# Tuning an antibody against a MAGI2 PDZ domain

Our target is a PDZ domain of human membrane-associated guanylate kinase, WW and PDZ domain-containing protein 2 (MAGI2).

Target sequence: DVHLRRMESGFGFRILGGDEPGQPILIGAVIAMGSADRDGRLHPGDELVYVDGIPVAGKTHRYVIDLMHHAARNGQVNLTVRR

Starting antibody Fv, with heavy (HC) and light (LC) chains each numbered sequentially: VH: EVQLQQSGAELVKPGASVKLSCTASGFTITDYLMHWVKQRPEQGLEWIGRINPDKGNTKYDPKFQGKATITADTSSNTAYLQLSSLTSEDTAVYYCARDDTLGYWGQGTTLTVSS VL: DIVLTQSQKFMSTSVGDRVSVTCKASQNIYEYLAWYQQKPGQSPKALIYSADTRHSGVPDRFTGSGSGTDFTLTISNVQSEDLAEYFCQQYLSLPLTFGGGTKLEIK

Co-folded model of the target and the binder:
């Protein structure tokens, strides 16, 4: 479980996947500065399983982006990933 | 008010070591990444590395591996840059900067390495 | 390492003009580009992050644009205090890298 504080520039990671049913949602990049890099636990290729306790397995890329937008309004996010 | 106050100018001999400091006020360094940047007129800005003061872990540009050591003292809210085996190539202005996106910079410390 | 190229080393302009400083990345860096202003004798000052987002307190005459590999900092209605060197910097990946800088002179 990874807890990130939102900085002015965001949470500092990108996601990939979710373009088709069953395609996993992956961490595509950890941006060199910002919250995710500071935390250090996220790595490219990690599968994103939960966003703030909400399961994302089987969901679309857009669904996850919408969850991240809601998390941004709260100023923080909890992510669950597996490797 | 966020401020990064850097230590004063240094004049040192080749082969020596020096430790530069960067003291933060207006925020706690354990909440951010602290970066160091070198500037020379002909080489421009070069990122040296950064530290996560909360965990103590560092990352460096490979060009500075073995030259630079970045540390932090959370009790004094201060980051440090140590440079070893100084040569004339180390003559430069050194800046500390705070993440997010290097939004805050110290005033710079001039290091002169001269025989 | 990601190389950032600012092809114009020097630019000259007049108060009231509009100028554009360019920065080209050696690979796709998406929007993870920042711009800095450094006035003579001063430390760098952050202007733009995420290619087009102004830092707090930066005048709206400074506009960032671009994505991927080609980025532009545009200064409209240039003022005498804009005499500075301007650097781009990428933060997609480590090591962080800077462009070589563009010195803007005001006539």
């Amino acid at each position: 479980d990874v807890h990130l504080r939102r900085m002015e520039s965001g949470f500092g990671f990108r996601i990939l996947g979710g373009d088709e049913p069953g395609q996993p949602i992956l961490i595509g990049a950890v941006i060199a500065m910002g919250s995710a890099d500071r935390d250090g636990r996220l790595h490219p290729g990690d599968e994103l399983v939960y966003v703030d306790g909400i399961p994302v397995a089987g969901k679309t890329h857009r669904y996850v982006i919408d969850l991240m937008h809601h998390a941004a309004r709260n100023g923080q996010v909890n992510l669950t990933v597996r490797r | 008010e966020v401020q990064l106050q850097q230590s004063g100018a240094e004049l040192v001999k080749p082969g020596a070591s020096v430790k530069l400091s960067c003291t933060a006020s207006g925020f706690t360094i354990t909440d951010y990444l602290m970066h160091w940047v070198k500037q020379r007129p002909e080489q421009g800005l070069e990122w040296i590395g950064r530290i996560n003061p909360d965990k103590g872990n560092t990352k460096y540009d490979p060009k500075f591996q073995g030259k630079a050591t970045i540390t932090a003292d959370t009790s004094s809210n201060t980051a440090y840059l140590q440079l070893s085996s100084l040569t004339s190539e180390d003559t430069a202005v050194y800046y500390c900067a705070r993440d997010d996106t290097l939004g805050y910079w110290g005033q710079g410390t001039t290091l002169t390495v001269s025989s | 390492d990601i190389v950032l190229t600012q092809s114009q080393k020097f630019m000259s302009t007049s108060v009231g003009d509009r100028v554009s400083v360019t920065c080209k990345a050696s690979q796709n860096i998406y929007e993870y580009l920042a711009w800095y202003q450094q006035k003579p004798g001063q430390s760098p000052k952050a202007l733009i992050y995420s290619a087009d987002t102004r830092h707090s307190g930066v005048p709206d005459r400074f506009t960032g644009s671009g994505s991927g590999t080609d980025f532009t900092l545009t200064i409209s209605n240039v003022q005498s205090e804009d005499l500075a060197e301007y650097f781009c910097q990428q933060y997609l990946s480590l090591p962080l890298t800077f462009g070589g800088g563009t010195k803007l002179e005001i006539k």

Every structure and effect we discuss comes from computed predictions of the interface, and none is measured.

## 1. HC 99, HC 102 and LC 30

We begin with HC aspartate 99 to asparagine, HC leucine 102 to isoleucine and LC tyrosine 30 to serine. Both HC residues pack against target Met33, Asp99 also hydrogen-bonds to the target's Gly34 backbone, and LC Tyr30 rests on target Arg14.

These mutations are predicted to weaken binding greatly. No reliable pose emerges, and we cannot apportion the blame.

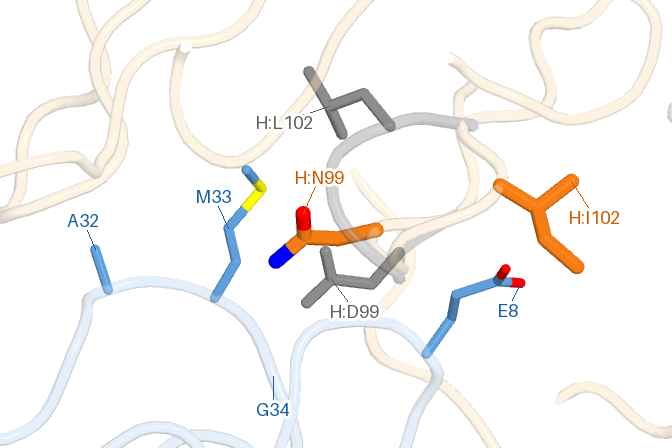
HC aspartate 99 to asparagine and leucine 102 to isoleucine near target Met33 and Gly34, with old side chains gray, new ones orange and the target blue. The close-ups each come from a single predicted structure, whose polar contacts are dashed; the discussion ignores those that don't recur across predictions.

## 2. HC 32, LC 30 and LC 91

Next come HC tyrosine 32 to phenylalanine, LC tyrosine 30 to leucine and LC tyrosine 91 to proline. The first two touch target Met7 and Arg14, respectively. Tyr91 covers target Ile31 and Met33 and shares a backbone hydrogen bond with Ala32.

The modelled interface is plausibly much less stable, and its geometry is uncertain. Proline may distort that backbone pairing, though it is only one suspect.

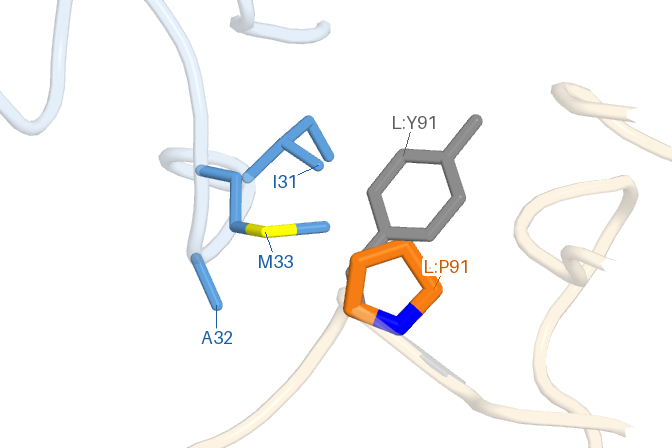
LC tyrosine 91 to proline beside target Ile31, Ala32 and Met33.

## 3. HC 100 and LC 32

Now take HC aspartate 100 to proline with LC tyrosine 32 to phenylalanine. Asp100 touches target Met7 and hydrogen-bonds to Glu8 and Ser9. Tyr32 hydrogen-bonds to target Arg14 and packs against it and Ile31.

Per the model, binding moves sharply downward, leaving no trustworthy pose. Both mutations remove hydrogen-bonding groups, so either could be responsible.

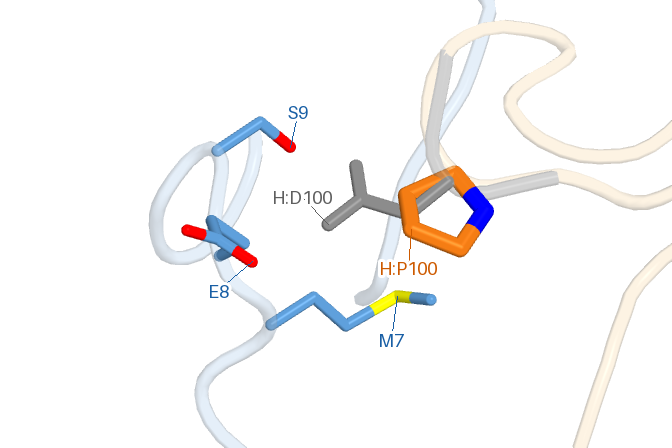
HC aspartate 100 to proline near target Met7, Glu8 and Ser9.

## 4. LC 32

Here we try LC tyrosine 32 to serine, replacing the ring that meets target Arg14 and Ile31.

This is predicted to weaken binding severely, and the complex cannot be placed reliably. Serine keeps a hydroxyl but probably lacks the reach and packing surface.

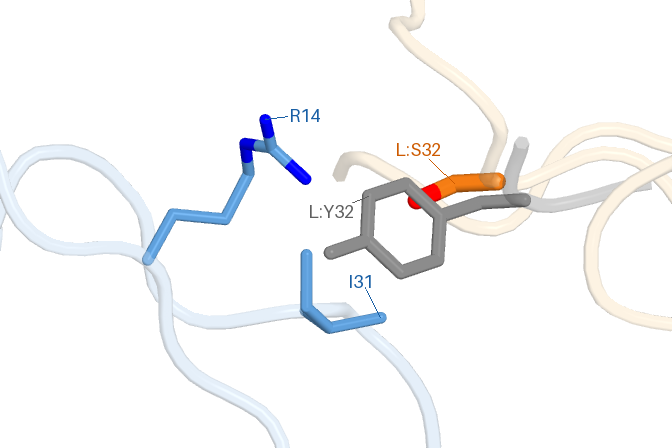
LC tyrosine 32 to serine beside target Arg14 and Ile31.

## 5. HC 54 and LC 89

Consider HC aspartate 54 to tyrosine with LC glutamine 89 to tyrosine. The originals only graze target Arg38 and Met33, respectively.

The predicted interface is plausibly far less stable, with no dependable pose. Such faint contacts explain little, though the added rings may crowd their surroundings.

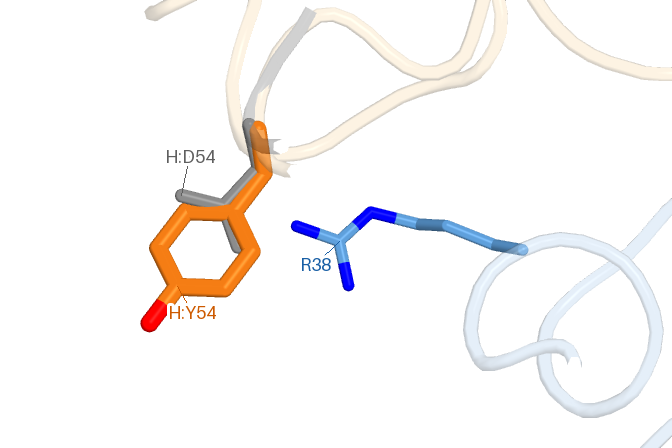
HC aspartate 54 to tyrosine near target Arg38.

## 6. HC 31

We turn to HC aspartate 31 to glutamate, in CDR-H1, where the backbone hydrogen-bonds to target Arg5 and Arg38.

Per the model, binding moves neither up nor down appreciably, so we keep the starting design. The Arg38 bond survives and the Arg5 bond goes. A position that works through its backbone may care little about side-chain length.

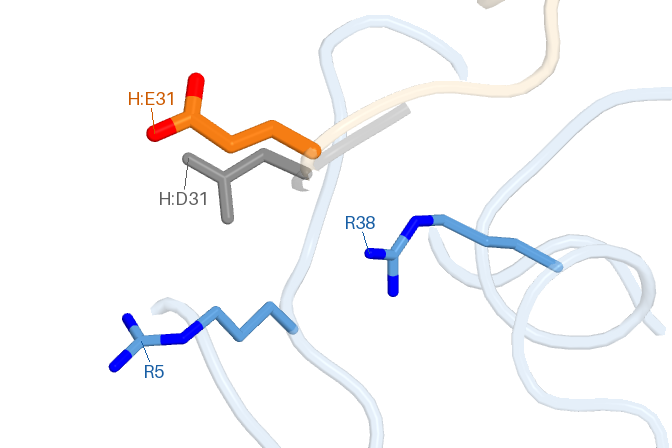
HC aspartate 31 to glutamate near target Arg5 and Arg38.

## 7. LC 32

Back at the contact with target Arg14 and Ile31, we try LC tyrosine 32 to glutamine.

This is predicted to weaken binding, though less than serine does, and the pose is uncertain. Glutamine offers longer polar reach but presumably cannot replace the ring.

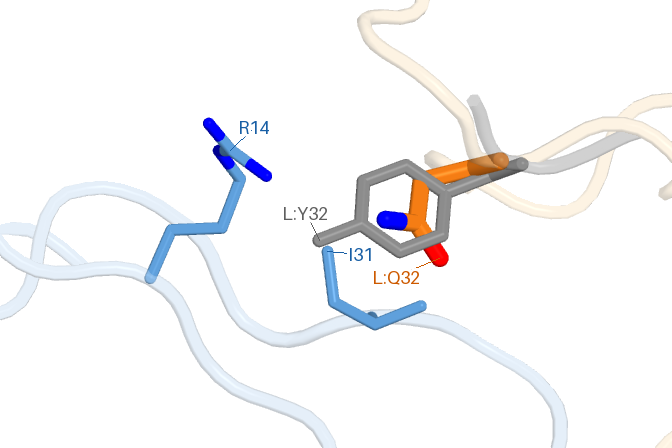
LC tyrosine 32 to glutamine beside target Arg14 and Ile31.

## 8. LC 32

What about LC tyrosine 32 to phenylalanine alone? It keeps the ring facing target Arg14 and Ile31 and removes the hydroxyl.

The computed interface is plausibly much less stable, with no convincing pose. Together, the three substitutions suggest that Arg14 favors a hydrogen-bonding group held out on a ring.

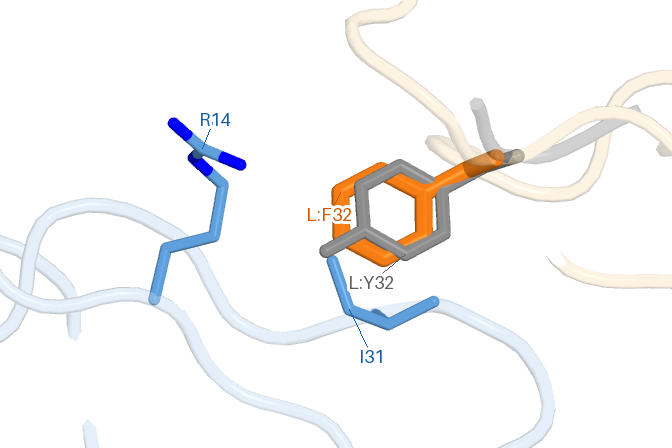
LC tyrosine 32 to phenylalanine beside target Arg14 and Ile31.

## 9. LC 49

In the framework, we change LC tyrosine 49 to arginine. The tyrosine lies against target Glu8 and Ser9 and hydrogen-bonds to the Glu8 backbone.

Per the model, binding moves downward, and the pose is unreliable. Despite the nearby acid, this loop may prefer a flat ring to a flexible positive charge.

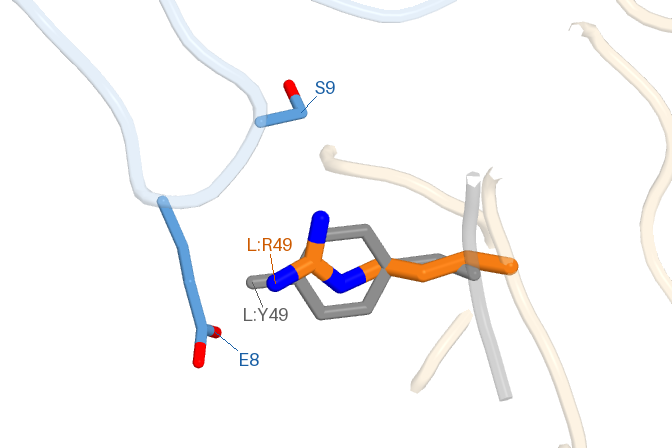
LC tyrosine 49 to arginine near target Glu8 and Ser9.

## 10. HC 100

HC aspartate 100 to glycine removes the CDR-H3 side chain that engages target Met7, Glu8 and Ser9.

The mutation is predicted to weaken binding greatly, and no credible pose remains. The carboxylate probably anchors this target loop, and glycine may also loosen CDR-H3.

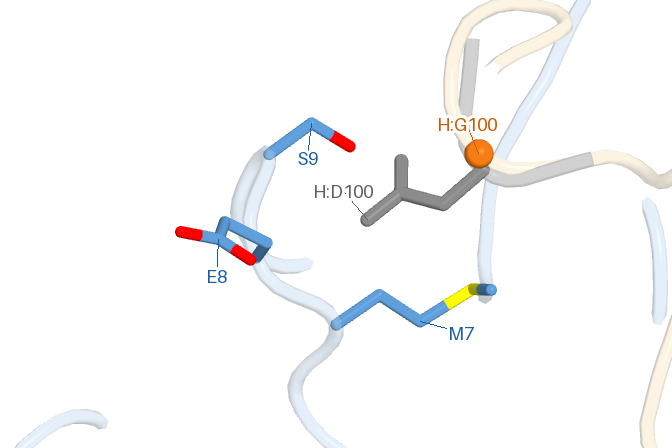
HC aspartate 100 to glycine near target Met7, Glu8 and Ser9.

## 11. HC 30 and LC 91

Now we pair HC threonine 30 to tyrosine with LC tyrosine 91 to tryptophan. Thr30's backbone hydrogen-bonds to target Arg38, while Tyr91 meets target Ile31, Ala32 and Met33.

The modelled interface is plausibly far less stable, and its arrangement is unresolved. Extra bulk at either site might be the cause.

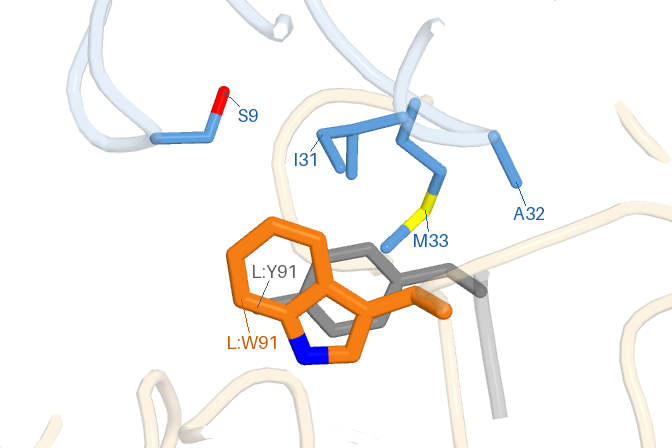
LC tyrosine 91 to tryptophan near target Ile31, Ala32 and Met33.

## 12. HC 33

Next is HC leucine 33 to glutamine, in CDR-H1, where leucine packs against Arg38 on a target helix.

Per the model, binding moves upward, making this the best design so far. Gln33 keeps that packing and adds a hydrogen bond to target Asp37. An amide likely suits this charged surface better than a purely hydrophobic side chain.

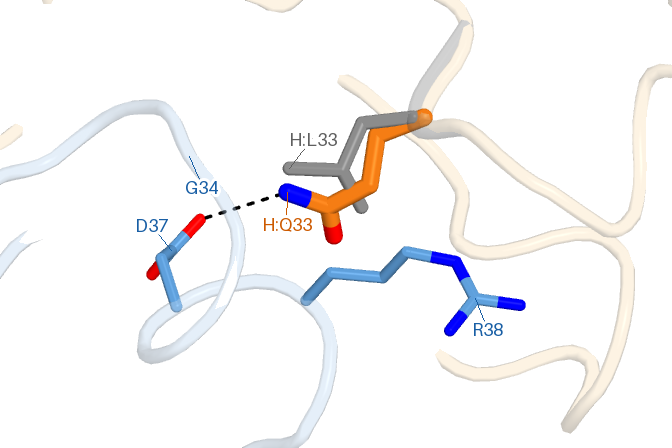
HC leucine 33 to glutamine beside target Asp37 and Arg38.

## 13. LC 91

Carrying HC Gln33 forward, we try LC tyrosine 91 to asparagine, shrinking the CDR-L3 residue that covers target Ile31 and Met33.

This is predicted to weaken binding greatly, with no reliable pose. With these neighbors, at least, losing the ring may leave the hydrophobic patch poorly packed.

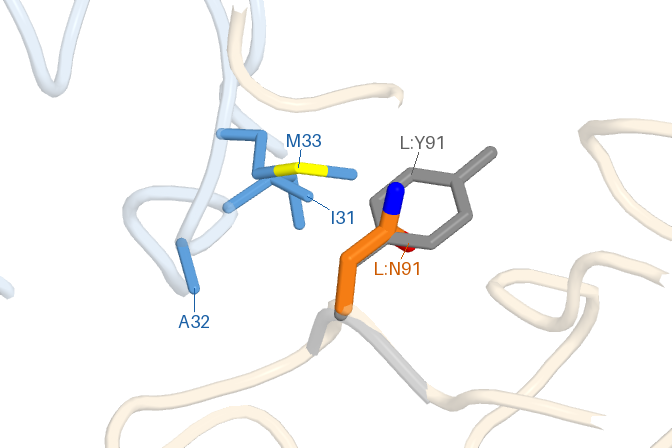
LC tyrosine 91 to asparagine beside target Ile31, Ala32 and Met33.

## 14. HC 52 and LC 92

Take HC asparagine 52 to phenylalanine with LC leucine 92 to lysine. Asn52 hydrogen-bonds to the target's Arg38 backbone, and Leu92 pairs backbone to backbone with target Ala32.

The predicted interface is plausibly much less stable, and the pose is doubtful. Phenylalanine cannot make asparagine's bond, but lysine may contribute too.

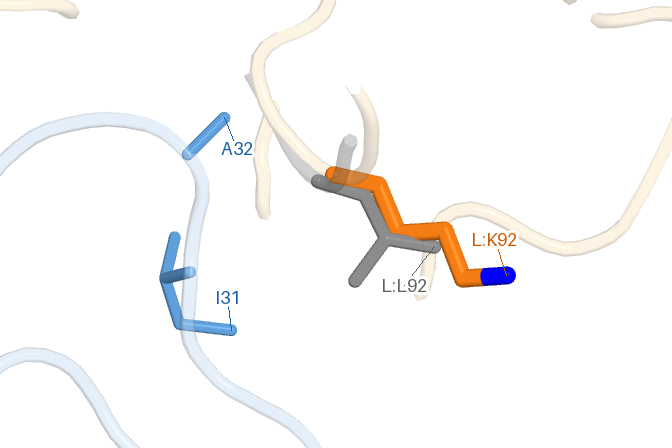
LC leucine 92 to lysine near target Ile31 and Ala32.

## 15. HC 101 and LC 94

Here we combine HC threonine 101 to proline with LC leucine 94 to arginine. Thr101 now only brushes target Ser9 and Met33, while Leu94 rests on target Ala32.

Per the model, binding moves upward from the best design so far, and we keep both. Pro101 packs against target Glu8, and Arg94 forms a salt bridge with target Asp37, although HC His35 and LC Leu96 lose touch with Met33. Charge pairing and a stiffer CDR-H3 could each help; we cannot separate them.

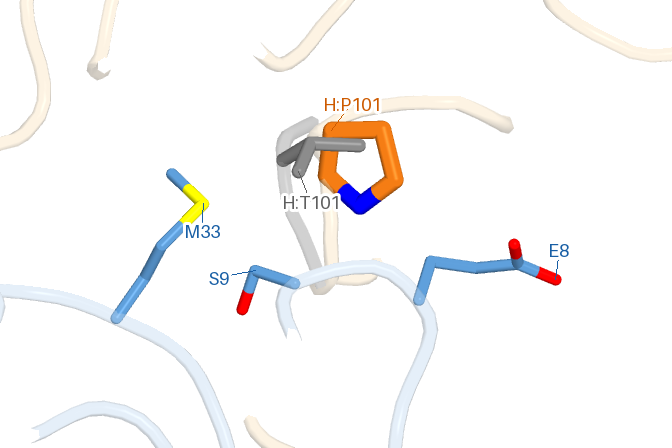
HC threonine 101 to proline near target Glu8, Ser9 and Met33.

## 16. HC 32 and LC 91

We now apply HC tyrosine 32 to tryptophan and LC tyrosine 91 to asparagine. Tyr32 touches target Met7 and bonds through its backbone to Arg38. Tyr91 still meets target Ile31, Ala32 and Met33.

The pair is predicted to weaken binding greatly. Trp32 keeps Met7 but loses the Arg38 bond, while Asn91 keeps Ala32 and Met33 but loses Ile31. Either loss might matter.

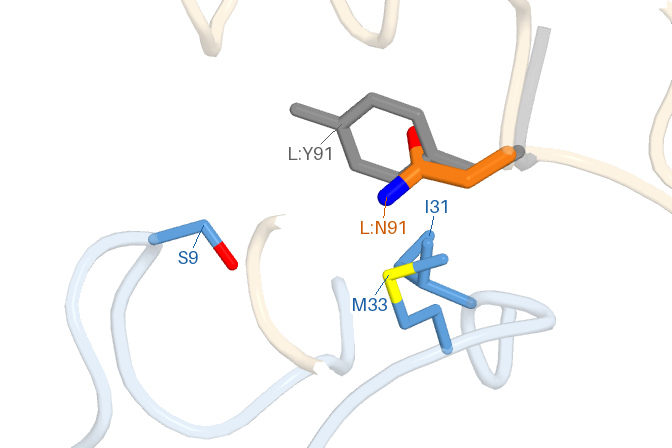
LC tyrosine 91 to asparagine near target Ser9, Ile31 and Met33.

## 17. HC 102 and LC 96

Consider HC leucine 102 to valine with LC leucine 96 to phenylalanine. These leucines currently touch target Met33 and Ala32, respectively.

The computed interface is plausibly far less stable. Both contacts persist, and Phe96 also reaches Met33. Elsewhere, however, HC Tyr32, Gln33 and Lys55 lose contacts with target Met7, Arg38 and Asp39, respectively. Repacking around Met33 may shift the heavy chain.

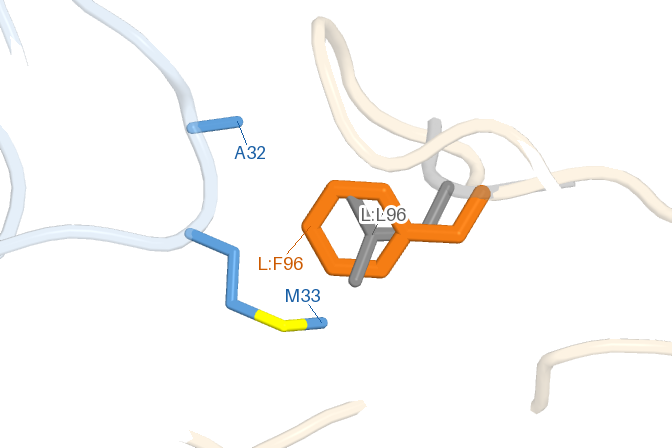
LC leucine 96 to phenylalanine beside target Ala32 and Met33.

## 18. LC 49, LC 91 and LC 96

We combine LC tyrosine 49 to phenylalanine, tyrosine 91 to asparagine and leucine 96 to isoleucine. Tyr49 packs against and hydrogen-bonds to target Glu8, Tyr91 meets target Ile31 through Met33, and Leu96 touches target Ala32.

Per the model, binding moves upward from the best design so far, and all three stay. Phe49 gives up the hydrogen bond but lies against Glu8 and Ser9. Asn91 retains Ala32 and Met33, and Ile96 switches to Met33. HC His35 and Asp100 also gain Met33 contacts, and HC Asp99 regains its bond to target Gly34. Asn91 fared badly twice before, so its effect apparently depends on its neighbors, and no single mutation earns the credit.

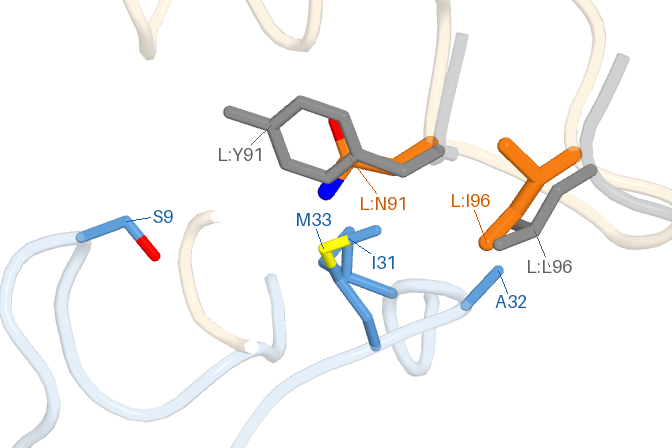
LC tyrosine 91 to asparagine and leucine 96 to isoleucine near target Ile31, Ala32 and Met33.

## What this target wants

The best design overall comes from step 18: VH: EVQLQQSGAELVKPGASVKLSCTASGFTITDYQMHWVKQRPEQGLEWIGRINPDKGNTKYDPKFQGKATITADTSSNTAYLQLSSLTSEDTAVYYCARDDPLGYWGQGTTLTVSS VL: DIVLTQSQKFMSTSVGDRVSVTCKASQNIYEYLAWYQQKPGQSPKALIFSADTRHSGVPDRFTGSGSGTDFTLTISNVQSEDLAEYFCQQNLSRPITFGGGTKLEIK

It carries HC Gln33 and Pro101 with LC Phe49, Asn91, Arg94 and Ile96. Its predicted binding is far better than the starting design's, with moderate confidence in the interface.

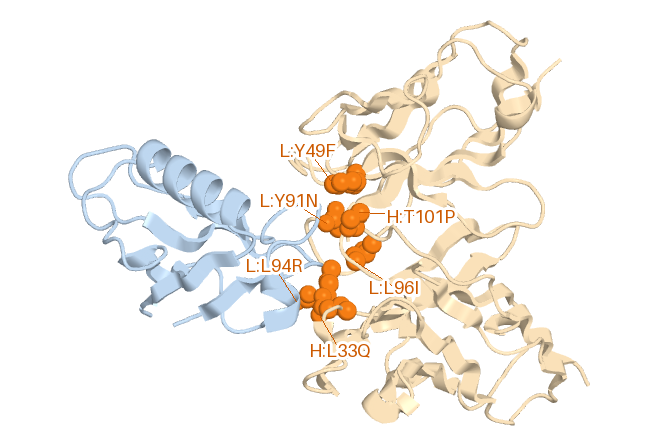
The final complex, with the target pale blue, the binder pale orange and mutated side chains as orange spheres.

The predictions favor LC Tyr32, with both ring and hydroxyl, against target Arg14. At the target's Met7–Ser9 loop, they favor the carboxylate of HC Asp100 and a ring at LC 49. Target Asp37 appears to welcome polar and positive partners: HC Gln33, HC Arg50 and LC Arg94, though only Gln33 was tested alone.

Target Met33 seems to need a close-fitting enclosure, including aliphatic HC Leu102 and LC Ile96, while LC 91 and 92 pair their backbones with target Ala32.

The predictions argue against replacing LC Tyr32, stripping HC Asp100, putting arginine at LC 49 or shrinking LC Tyr91 on its own. Larger aromatic rings also look risky, although they were only tried alongside other mutations.